The target was YdfH, a putative helix-turn-helix transcriptional regulator from Pseudomonadota: MVGKRAVKKQSLPEVIASDLRERILSGDMAEGELIRQEALAEEYDVSRMPIREALKRLSAEGLVHWSNNRSGTVMKHSLEEIGEMFDLRILIEVDLFRRAIPLMASTDFAACEDILTRMETSYDEDDVGKWGALNHSYHSALYAAAHRGLTRELLDRIGIQTDRYVRMHLSVMKQREPAKEEHRGLLECARSGKIDQGCALLANHIGRTKDQLLALVAANRAAENG

The starting design was an 89-residue minibinder: MSFLEFMEKVEKKIKSSDDDPERRVLKKILKRLLKDAKDALPKFKKYASKHDDDDDDDDDDDDDIKISLFQYYKYFLYDRMKKLFKEFQ

This is the structural model for those sequences.
């Protein structure tokens, strides 16, 4: 067995999937864009087989949609679907937080505090990309004590899609000052056992992000059609 | 190490590297990312300058939001190149 960091070299499909994933998440491949397997095979200078395998992985992740076995598109959700994803997040995350609060121990609070401190540092350094990843980690740490693995798995699927749209509209992430106070408030409610207050704050926190994002997505889509 | 110094390091390594099939694809991806980085810098400077002077954008968000979008794109590209370069070596 090779050493801890000795990475088994990624297969061609894995390398290609990783690159395509980032192109989709960054917007280099636009939502709704037609995926042309032959063009990708030429671009990467490979046969079609590793391209198909990469796209199959991306389809399983919900980033690509196949209309048949011949063509696909970069996944594009309606404003209604994006809003529904956030509504589902509110329902699920509030339930997880409610279950987690009475079960949180000192190690759980310490983990949340560590992540929050690193988020505050990344805000001060204007590192928007790092802040987004830490924000996801913070919310996950808040709910970890609920021990609801199936629920978290489903939430992660929804989270990939909502995070995608947040990344595409970085101004949502730039409104970090209200989120900073809200993140501290959530942890304070959890420490104090103020379950109802913490859940209400969390619902408002996610709802504010939803409203801001939907307005930006709507504006961007209107500009594209004009 | 600055992003520009890193880009030079990546470019030098690519030019001196041998081909094998798996590293060849990584090499092509790194070349594309390097080109994207080089192409993006003048373009984002042009957007920032144009926004100040003759842009009639409906959204009057301040200039630091657009500069932050440029910085975000730069950081994603840099982080991505670092990860791939680590695998390439």
């Amino acid at each position: 067995m090779v050493g801890k960091r000795a990475v088994k070299k990624q297969s061609l499909p894995e390398v290609i999937a990783s690159d395509l994933r980032e192109r989709i998440l960054s917007g280099d491949m636009a939502e709704g864009e037609l995926i042309r397997q032959e063009a990708l095979a030429e671009e990467y200078d490979v046969s079609r087989m590793p391209i198909r395998e990469a796209l199959k992985r991306l389809s399983a992740e919900g980033l690509v949609h196949w209309s048949n076995n011949r063509s696909g598109t970069v996944m594009k959700h309606s404003l209604e679907e994006i809003g529904e994803m956030f509504d589902l997040r509110i329902l699920i995350e509030v339930d997880l937080f409610r279950r987690a609060i009475p079960l949180m121990a000192s190690t759980d609070f310490a983990a949340c505090e560590d992540i929050l401190t690193r988020m505050e540092t990344s805000y001060d350094e204007d590192d928007v990309g790092k802040w987004g990843a830490l924000n996801h980690s913070y919310h996950s740490a808040l709910y970890a004590a609920a021990h609801r693995g199936l629920t978290r798995e489903l939430l992660d699927r929804i989270g990939i899609q909502t995070d995608r749209y947040v990344r595409m509209h970085l101004s949502v992430m730039k409104q970090r000052e209200p989120a900073k106070e809200e993140h501290r408030g959530l942890l304070e409610c959890a420490r104090s056992g103020k379950i109802d207050q913490g859940c209400a704050l969390l619902a408002n926190h996610i709802g504010r992000t939803k409203d801001q994002l939907l307005a930006l997505v709507a504006a961007n889509r209107a500009a594209e059609n004009g | 190490m600055s992003f520009l110094e890193f880009m030079e390091k990546v470019e030098k390594k690519i030019k001196s590297s041998d081909d094998d099939p798996e590293r060849r694809v990584l090499k092509k991806i790194l070349k594309r990312l390097l080109k994207d980085a080089k192409d993006a810098l003048p373009k984002f400077k042009k957007y920032a300058s144009k926004h100040d002077d003759d842009d009639d954008d409906d959204d009057d968000d301040d200039d630091d939001i657009k500069i932050s979008l440029f910085q975000y794109y730069k950081y994603f590209l840099y982080d991505r190149m670092k990860k791939l370069f680590k695998e390439f070596q």

The site had two main parts. The binder's second helix laid Val25, Leu26 and Ile29 against the target's Leu12, Val15 and Tyr44, while binder Arg24 and Arg32 formed salt bridges with the target's Asp45, Asp19 and Glu43. The third helix ran past the target's Leu170, Arg167, Glu22 and Gln10.

All structures and outcomes here came from a structure prediction model, and real binding may differ. Each candidate was built on, and compared with, the best design so far, called the incumbent. Mutations were always in the binder.

## Candidate 1

With histidine in place of Tyr75, glutamate in place of Arg80 and phenylalanine in place of Glu87, the binder ranked lower. The model could not place it confidently. Arg80 had paired with the target's Asp19 and lain against Glu22, so glutamate there plausibly met repulsion, though the other mutations may have contributed.

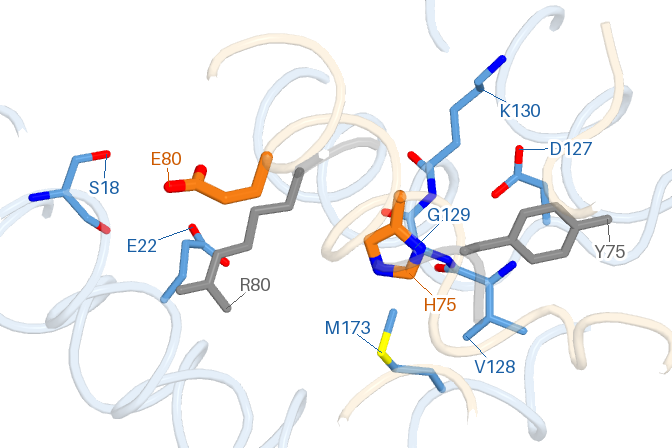
Glu80 and His75 overlaid on the incumbent's pose near target Glu22 and Gly129, with old side chains gray, new ones orange and target residues blue. Dashes in these pictures mark polar contacts in a single prediction; only those that persist from model to model count as bonds in the text.

## Candidate 2

Threonine in place of Ile65, lysine in place of Tyr75, glutamate in place of Phe76 and histidine in place of Glu87 were computed to be unfavorable. No reliable pose emerged. Phe76 had rested on the target's Arg167, and although glutamate can pair with arginine, it lacks a ring's broad packing surface.

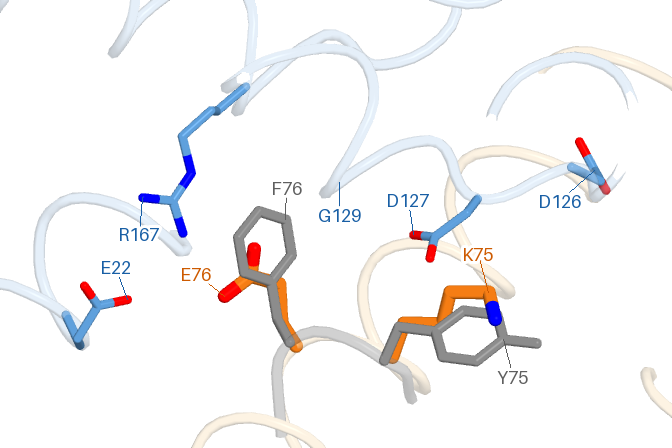
Lys75 and Glu76 overlaid on the incumbent's pose near target Asp126 and Arg167.

## Candidate 3

Glutamate in place of Asp61, with lysine in place of both Gln71 and Tyr73, was predicted to bind more tightly. Tyr73 had made no steady contact, whereas Lys73 formed a salt bridge with the target's Asp28. Glu61 and Lys71 found no lasting partners. The pose shifted, bringing binder Tyr72 onto target Arg167 and costing binder Arg80 its hydrogen bond to the target's Asp19 backbone. The new charge pair may explain the gain, but it was not tested alone. All three mutations were carried forward.

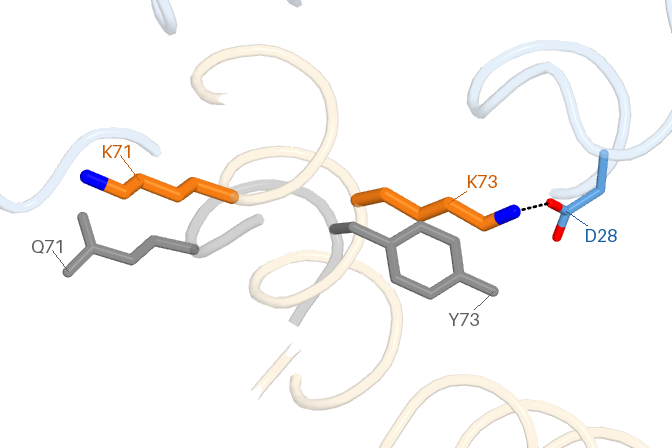
Lys71 and Lys73 with target Asp28, the old binder overlaid on the new pose.

## Candidate 4

Lysine in place of Arg23, leucine in place of Ile29, alanine in place of Ser68 and asparagine in place of Glu87 ranked far lower, with no trustworthy pose. Of the four original residues, only Ile29 had been well engaged, against the target's Asp19 and Tyr44. Leucine branches differently and may have fitted that spot poorly.

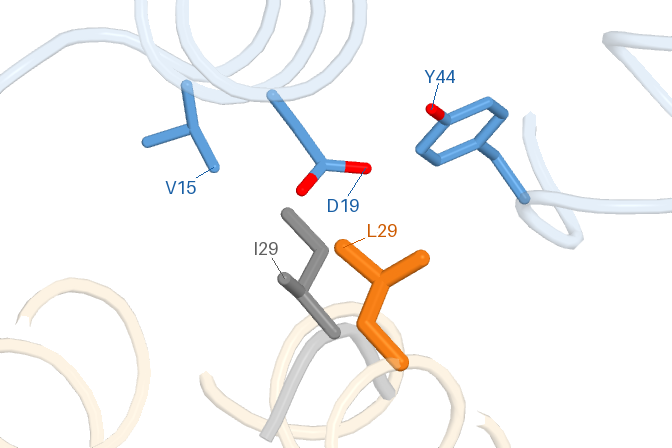
Leu29 in place of isoleucine, with target Val15, Asp19 and Tyr44.

## Candidate 5

Next came histidine in place of both Arg24 and Arg32, leucine in place of Lys66 and asparagine in place of Lys73. The design came out far behind in the prediction, its position uncertain. Arg32 and Lys73 had formed salt bridges with the target's Asp19 and Asp28, which shorter, largely neutral side chains would be unlikely to preserve.

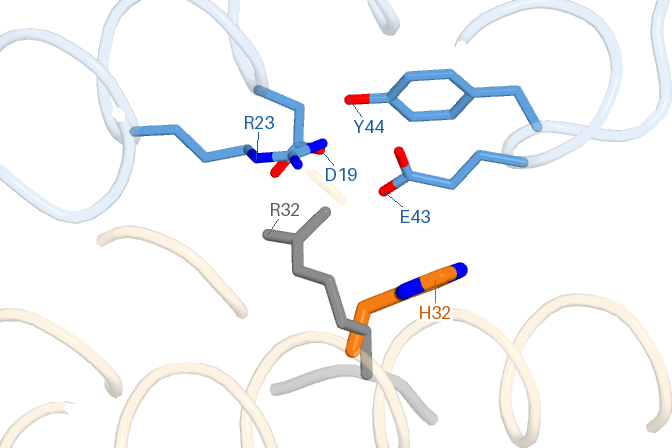
His32 overlaid on the incumbent's pose near target Asp19, Arg23 and Glu43.

## Candidate 6

Tyrosine in place of Arg32, phenylalanine in place of Ser68, aspartate in place of Tyr72 and histidine in place of Tyr75 were predicted to weaken binding greatly. The model settled on no clear arrangement. The mutations removed the charge facing the target's Asp19 and replaced the rings lying on its Arg167 and Gly129, and any of these changes could have mattered.

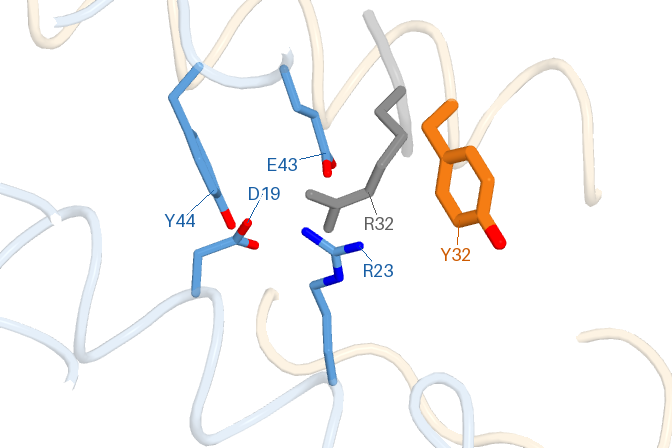
Tyr32 overlaid on the incumbent's pose near target Asp19, Arg23 and Tyr44.

## Candidate 7

Given methionine in place of Val25, serine in place of Ile29 and threonine in place of Leu69, the binder ranked much lower and could not be docked with confidence. The original residues had covered the target's Leu12, Tyr44 and Met168, respectively. Small, polar serine and threonine probably made poor partners for those greasy surfaces.

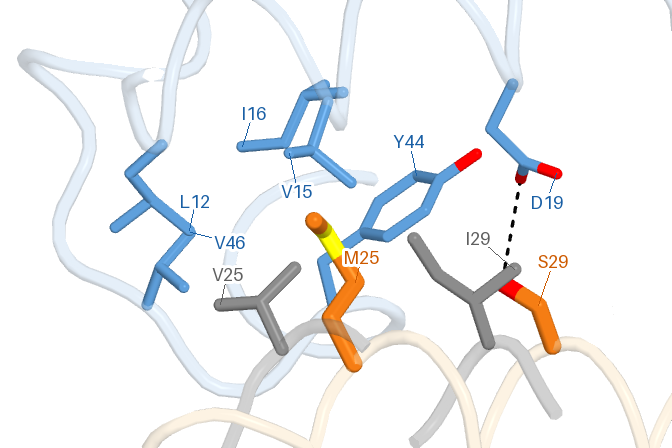
Met25 and Ser29 with target Leu12, Val15 and Tyr44.

## Candidate 8

Arginine in place of Lys28 left the ranking about level. Like lysine, it lay against the target's Tyr44 and Asp45. It added a hydrogen bond to the backbone of target Glu43, and binder Tyr72 picked up target Val128, but the extra contacts brought no clear benefit. Either long, positive side chain seemed to serve, and lysine stayed.

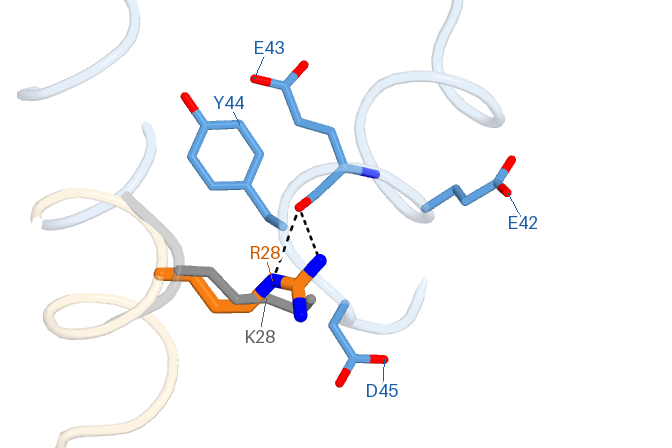
Arg28 in place of lysine, with target Glu43, Tyr44 and Asp45.

## Candidate 9

With isoleucine in place of Tyr72, the modelled interface improved. Tyrosine had leaned on the target's Arg167, while isoleucine nestled against Val128, Leu170 and Ser171. Nearby, binder Ile65, Leu69 and Tyr75 gained contacts with target Val172, Ser171 and Ala133, respectively. A compact hydrophobic side chain apparently suited this largely nonpolar patch and let the helix seat better. The credit belonged to this single mutation, which joined the incumbent.

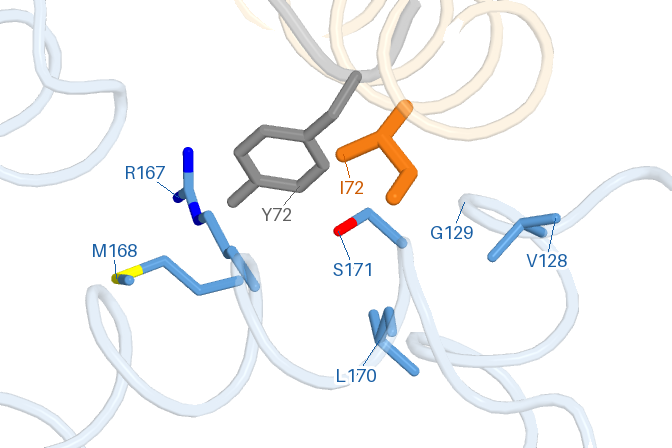
Ile72 in place of tyrosine, with target Val128, Arg167, Leu170 and Ser171.

## Candidate 10

Lysine in place of Arg32, leucine in place of Lys71, phenylalanine in place of Tyr75 and tryptophan in place of Phe76 were computed to be strongly unfavorable. The pose became uncertain. In the incumbent, Lys71 now held the target's Asp126 through a salt bridge and a backbone hydrogen bond. Leucine's side chain could supply neither, though the three milder swaps may also have cost something.

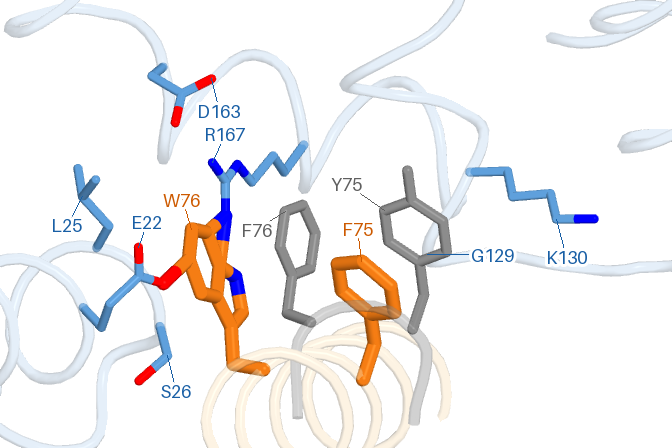
Phe75 and Trp76 with target Gly129, Lys130 and Arg167.

## Candidate 11

Valine in place of Ile72, phenylalanine in place of Tyr75, tryptophan in place of Phe76 and glutamate in place of Arg80 came out well behind in the prediction. Valine, one carbon smaller, kept the target's Val128 but lost Leu170 and Ser171. Phe75 lost target Ala133, while Trp76 stayed on target Arg167. Glu80 exchanged a salt bridge for a negative charge beside the target's Asp19 and Glu22. Thinner packing and repulsion probably both hurt.

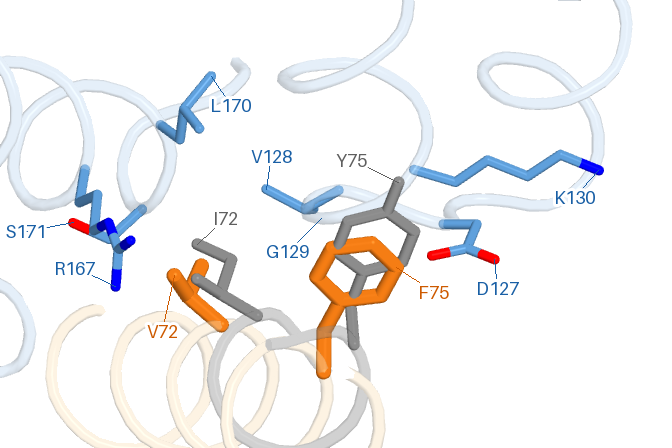
Val72 and Phe75 with target Val128, Lys130, Leu170 and Ser171.

## Candidate 12

The binder received leucine in place of Ile29, tryptophan in place of Arg32, glycine in place of Ser68 and phenylalanine in place of Leu69. It was predicted to bind far more weakly, without a dependable pose. Tryptophan could not keep the salt bridge to the target's Asp19, and both Ser68 and Leu69 had touched its Ser171, so both parts of the site may have suffered.

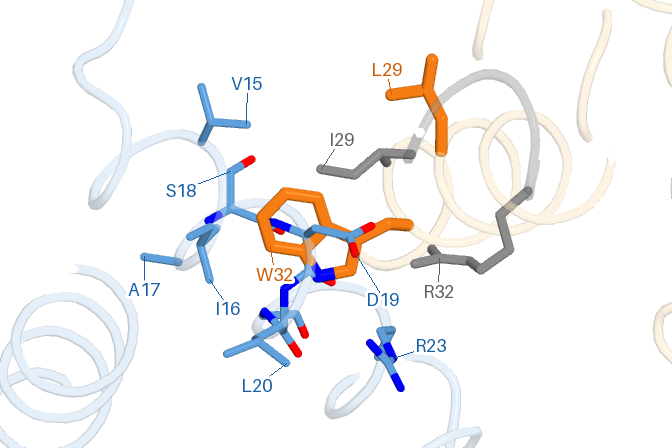
Leu29 and Trp32 overlaid on the incumbent's pose near target Val15, Asp19 and Arg23.

## Candidate 13

Asparagine in place of Ser68, glycine in place of Leu69, leucine in place of Arg80 and glutamine in place of Glu87 ranked higher. Asn68 kept serine's contact with the target's Ser171, hydrogen-bonded to its backbone and reached Val128. Gly69 only grazed target Ser171. Leu80 gave up the salt bridge to target Asp19 but still lay against Glu22. Where glutamate had merely brushed the target's Lys9 and Gln10, Gln87 settled against both and bonded to the Gln10 backbone.

Elsewhere, binder Ile29 and Ile72 gained target Val15 and Arg167, and binder Lys73 renewed its bridge to target Asp28. Amide side chains are good partners for exposed backbone, which may explain the gain, though no mutation was isolated. All four were kept.

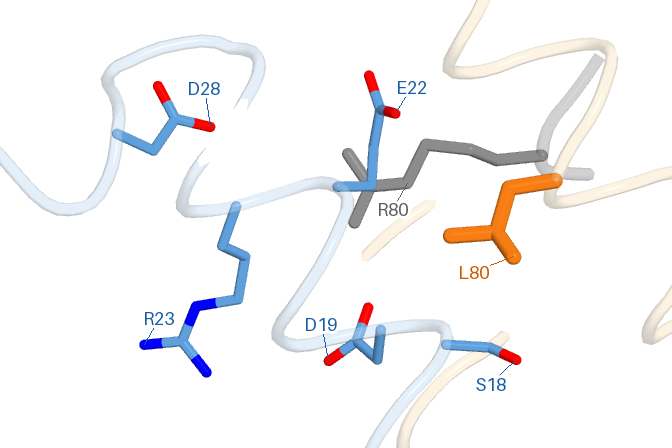
Leu80 in place of arginine, with target Asp19, Glu22 and Arg23.

## Candidate 14

Tyrosine in place of Phe3, valine in place of Leu34 and tyrosine in place of Leu77 ranked far lower, and the model lost confidence in the pose. Only Leu77 had even grazed the target, at Glu22, so the contacts did not explain this. The binder's own packing may have been disturbed.

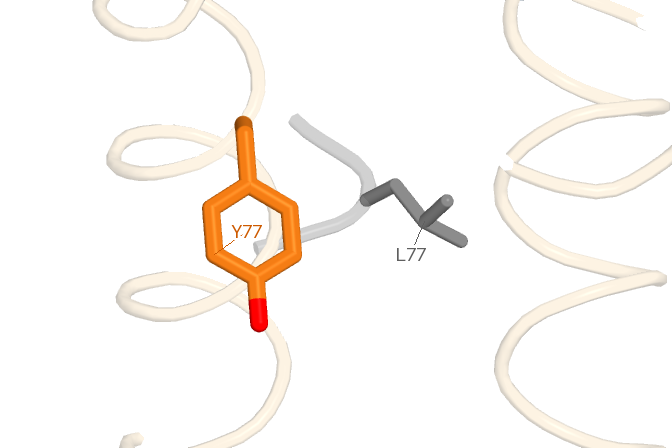
Tyr77 overlaid on the incumbent's pose, with no target residue close enough to draw.

## Candidate 15

With valine in place of Asp18, tyrosine in place of Leu77 and phenylalanine in place of Leu84, the modelled interface deteriorated sharply. Both leucines had touched the target lightly, and none of the replacements made steady contact. The pose shifted: binder Asn68 gained a hydrogen bond to target Ser171 but left Val128, binder Arg24 lost its salt bridge to target Asp45, and binder Ile29 left target Val15. The larger rings may have altered how the helices sat.

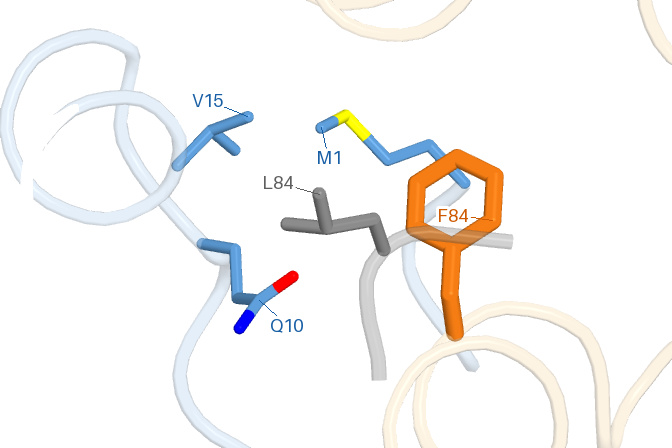
Phe84 in place of leucine, with target Gln10 and Val15.

## Candidate 16

Phenylalanine in place of Ile29, histidine in place of Arg32 and methionine in place of both Lys71 and Phe76 were computed to be highly unfavorable. No convincing pose was found. The charges pairing with the target's Asp19 and Asp126 were removed together, and a ring may have crowded the space Ile29 had filled beside target Val15 and Tyr44.

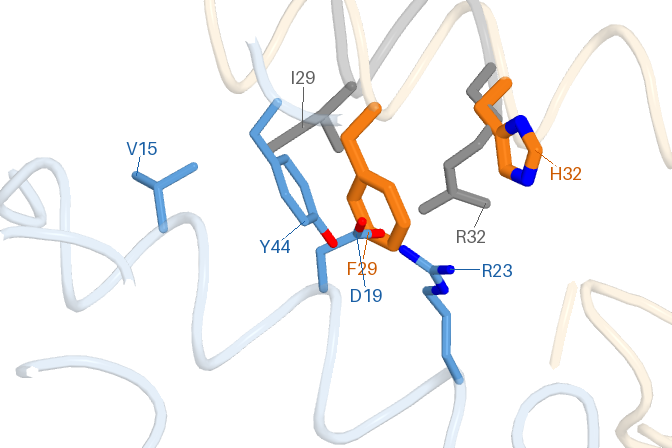
Phe29 and His32 overlaid on the incumbent's pose near target Val15, Asp19 and Tyr44.

## Candidate 17

Tyrosine in place of Val25, histidine in place of Lys73 and asparagine in place of both Tyr75 and Gln87 fell far behind in the prediction, leaving the binder's placement unresolved. The original residues had engaged the target's Leu12, Asp28, Lys130 and Gln10, respectively. Asn87 kept an amide but may have been too short for glutamine's hydrogen bond, one of several possible losses.

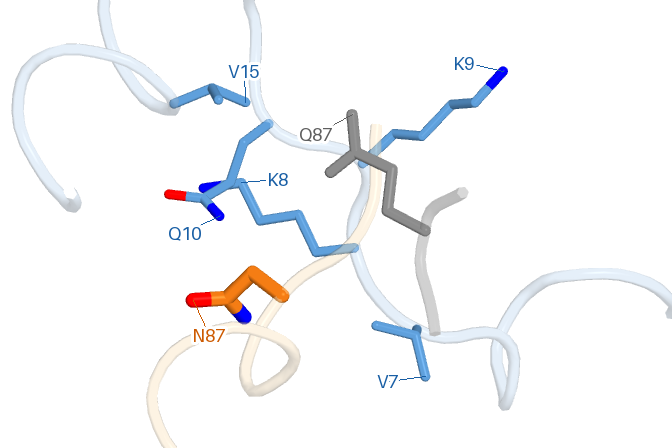
Asn87 overlaid on the incumbent's pose near target Lys9 and Gln10.

## Candidate 18

Glycine in place of Phe76 was predicted to bind more weakly. The ring's contact with the target's Arg167 vanished, and glycine only skimmed Glu22. As the pose shifted, binder Lys83 found target Gln10, but binder Lys28, Ile29 and Asn68 lost their links to target Asp45, Val15 and the Ser171 backbone. The ring seemed to brace the wider interface, although glycine may also have loosened the helix.

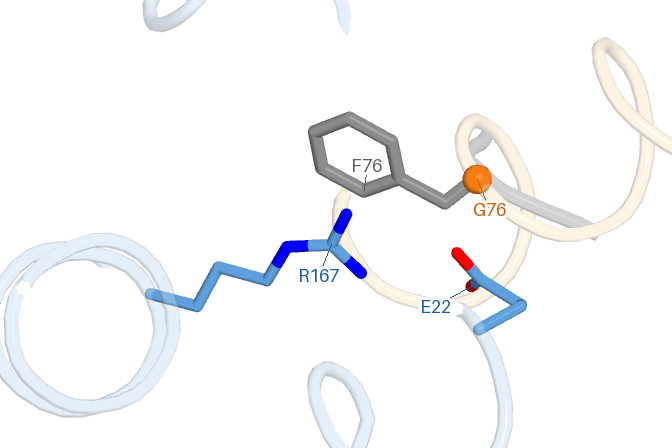
Gly76 in place of phenylalanine, with target Glu22 and Arg167.

## The final design

The best design was candidate 13, which also carried the mutations from candidates 3 and 9. It ranked far above the start, with a confidently predicted interface: MSFLEFMEKVEKKIKSSDDDPERRVLKKILKRLLKDAKDALPKFKKYASKHDDDDDDDDDEDDDIKINGFKIKKYFLYDLMKKLFKQFQ

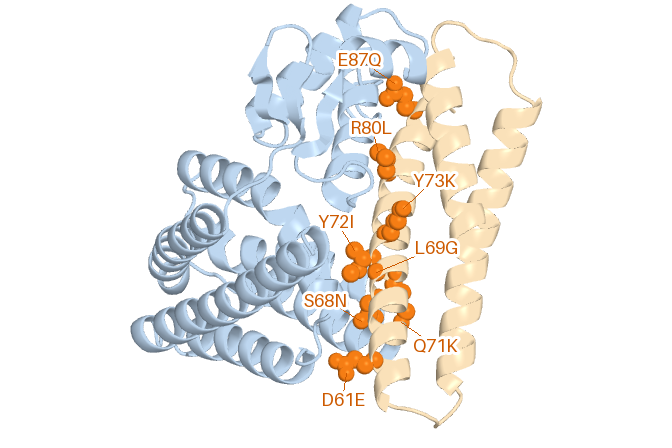
The final complex, with the target pale blue, the binder pale orange and side chains that differ from the start as orange spheres.

The predictions favored a binder with close hydrophobic packing on both parts of the site. The clearest evidence was for isoleucine at binder position 72, against the target's Val128, Leu170 and Ser171, and for phenylalanine over glycine at 76, against its Arg167. Binder Val25 and Ile29 covered the target's Leu12, Val15 and Tyr44, and binder Tyr75 lay over target Gly129, Lys130 and Ala133. These three were only ever changed alongside other mutations, always for the worse.

Around that packing, the model favored complementary charges. Binder Arg24, Arg32, Lys71 and Lys73 met the target's Asp45, Asp19, Asp126 and Asp28, respectively, and binder Glu61 met target Lys174. Lysine or arginine served at binder position 28, while amides at 68 and 87 bonded to the target's backbone at Ser171 and Gln10.

The predictions argued against glutamate at binder position 80, beside the target's Asp19 and Glu22, although neutral leucine was accepted there. With less certainty, since the mutations came in groups, they also discouraged replacing Arg32, shrinking Ile72 or putting larger rings at the binder's barely engaged positions 77 and 84.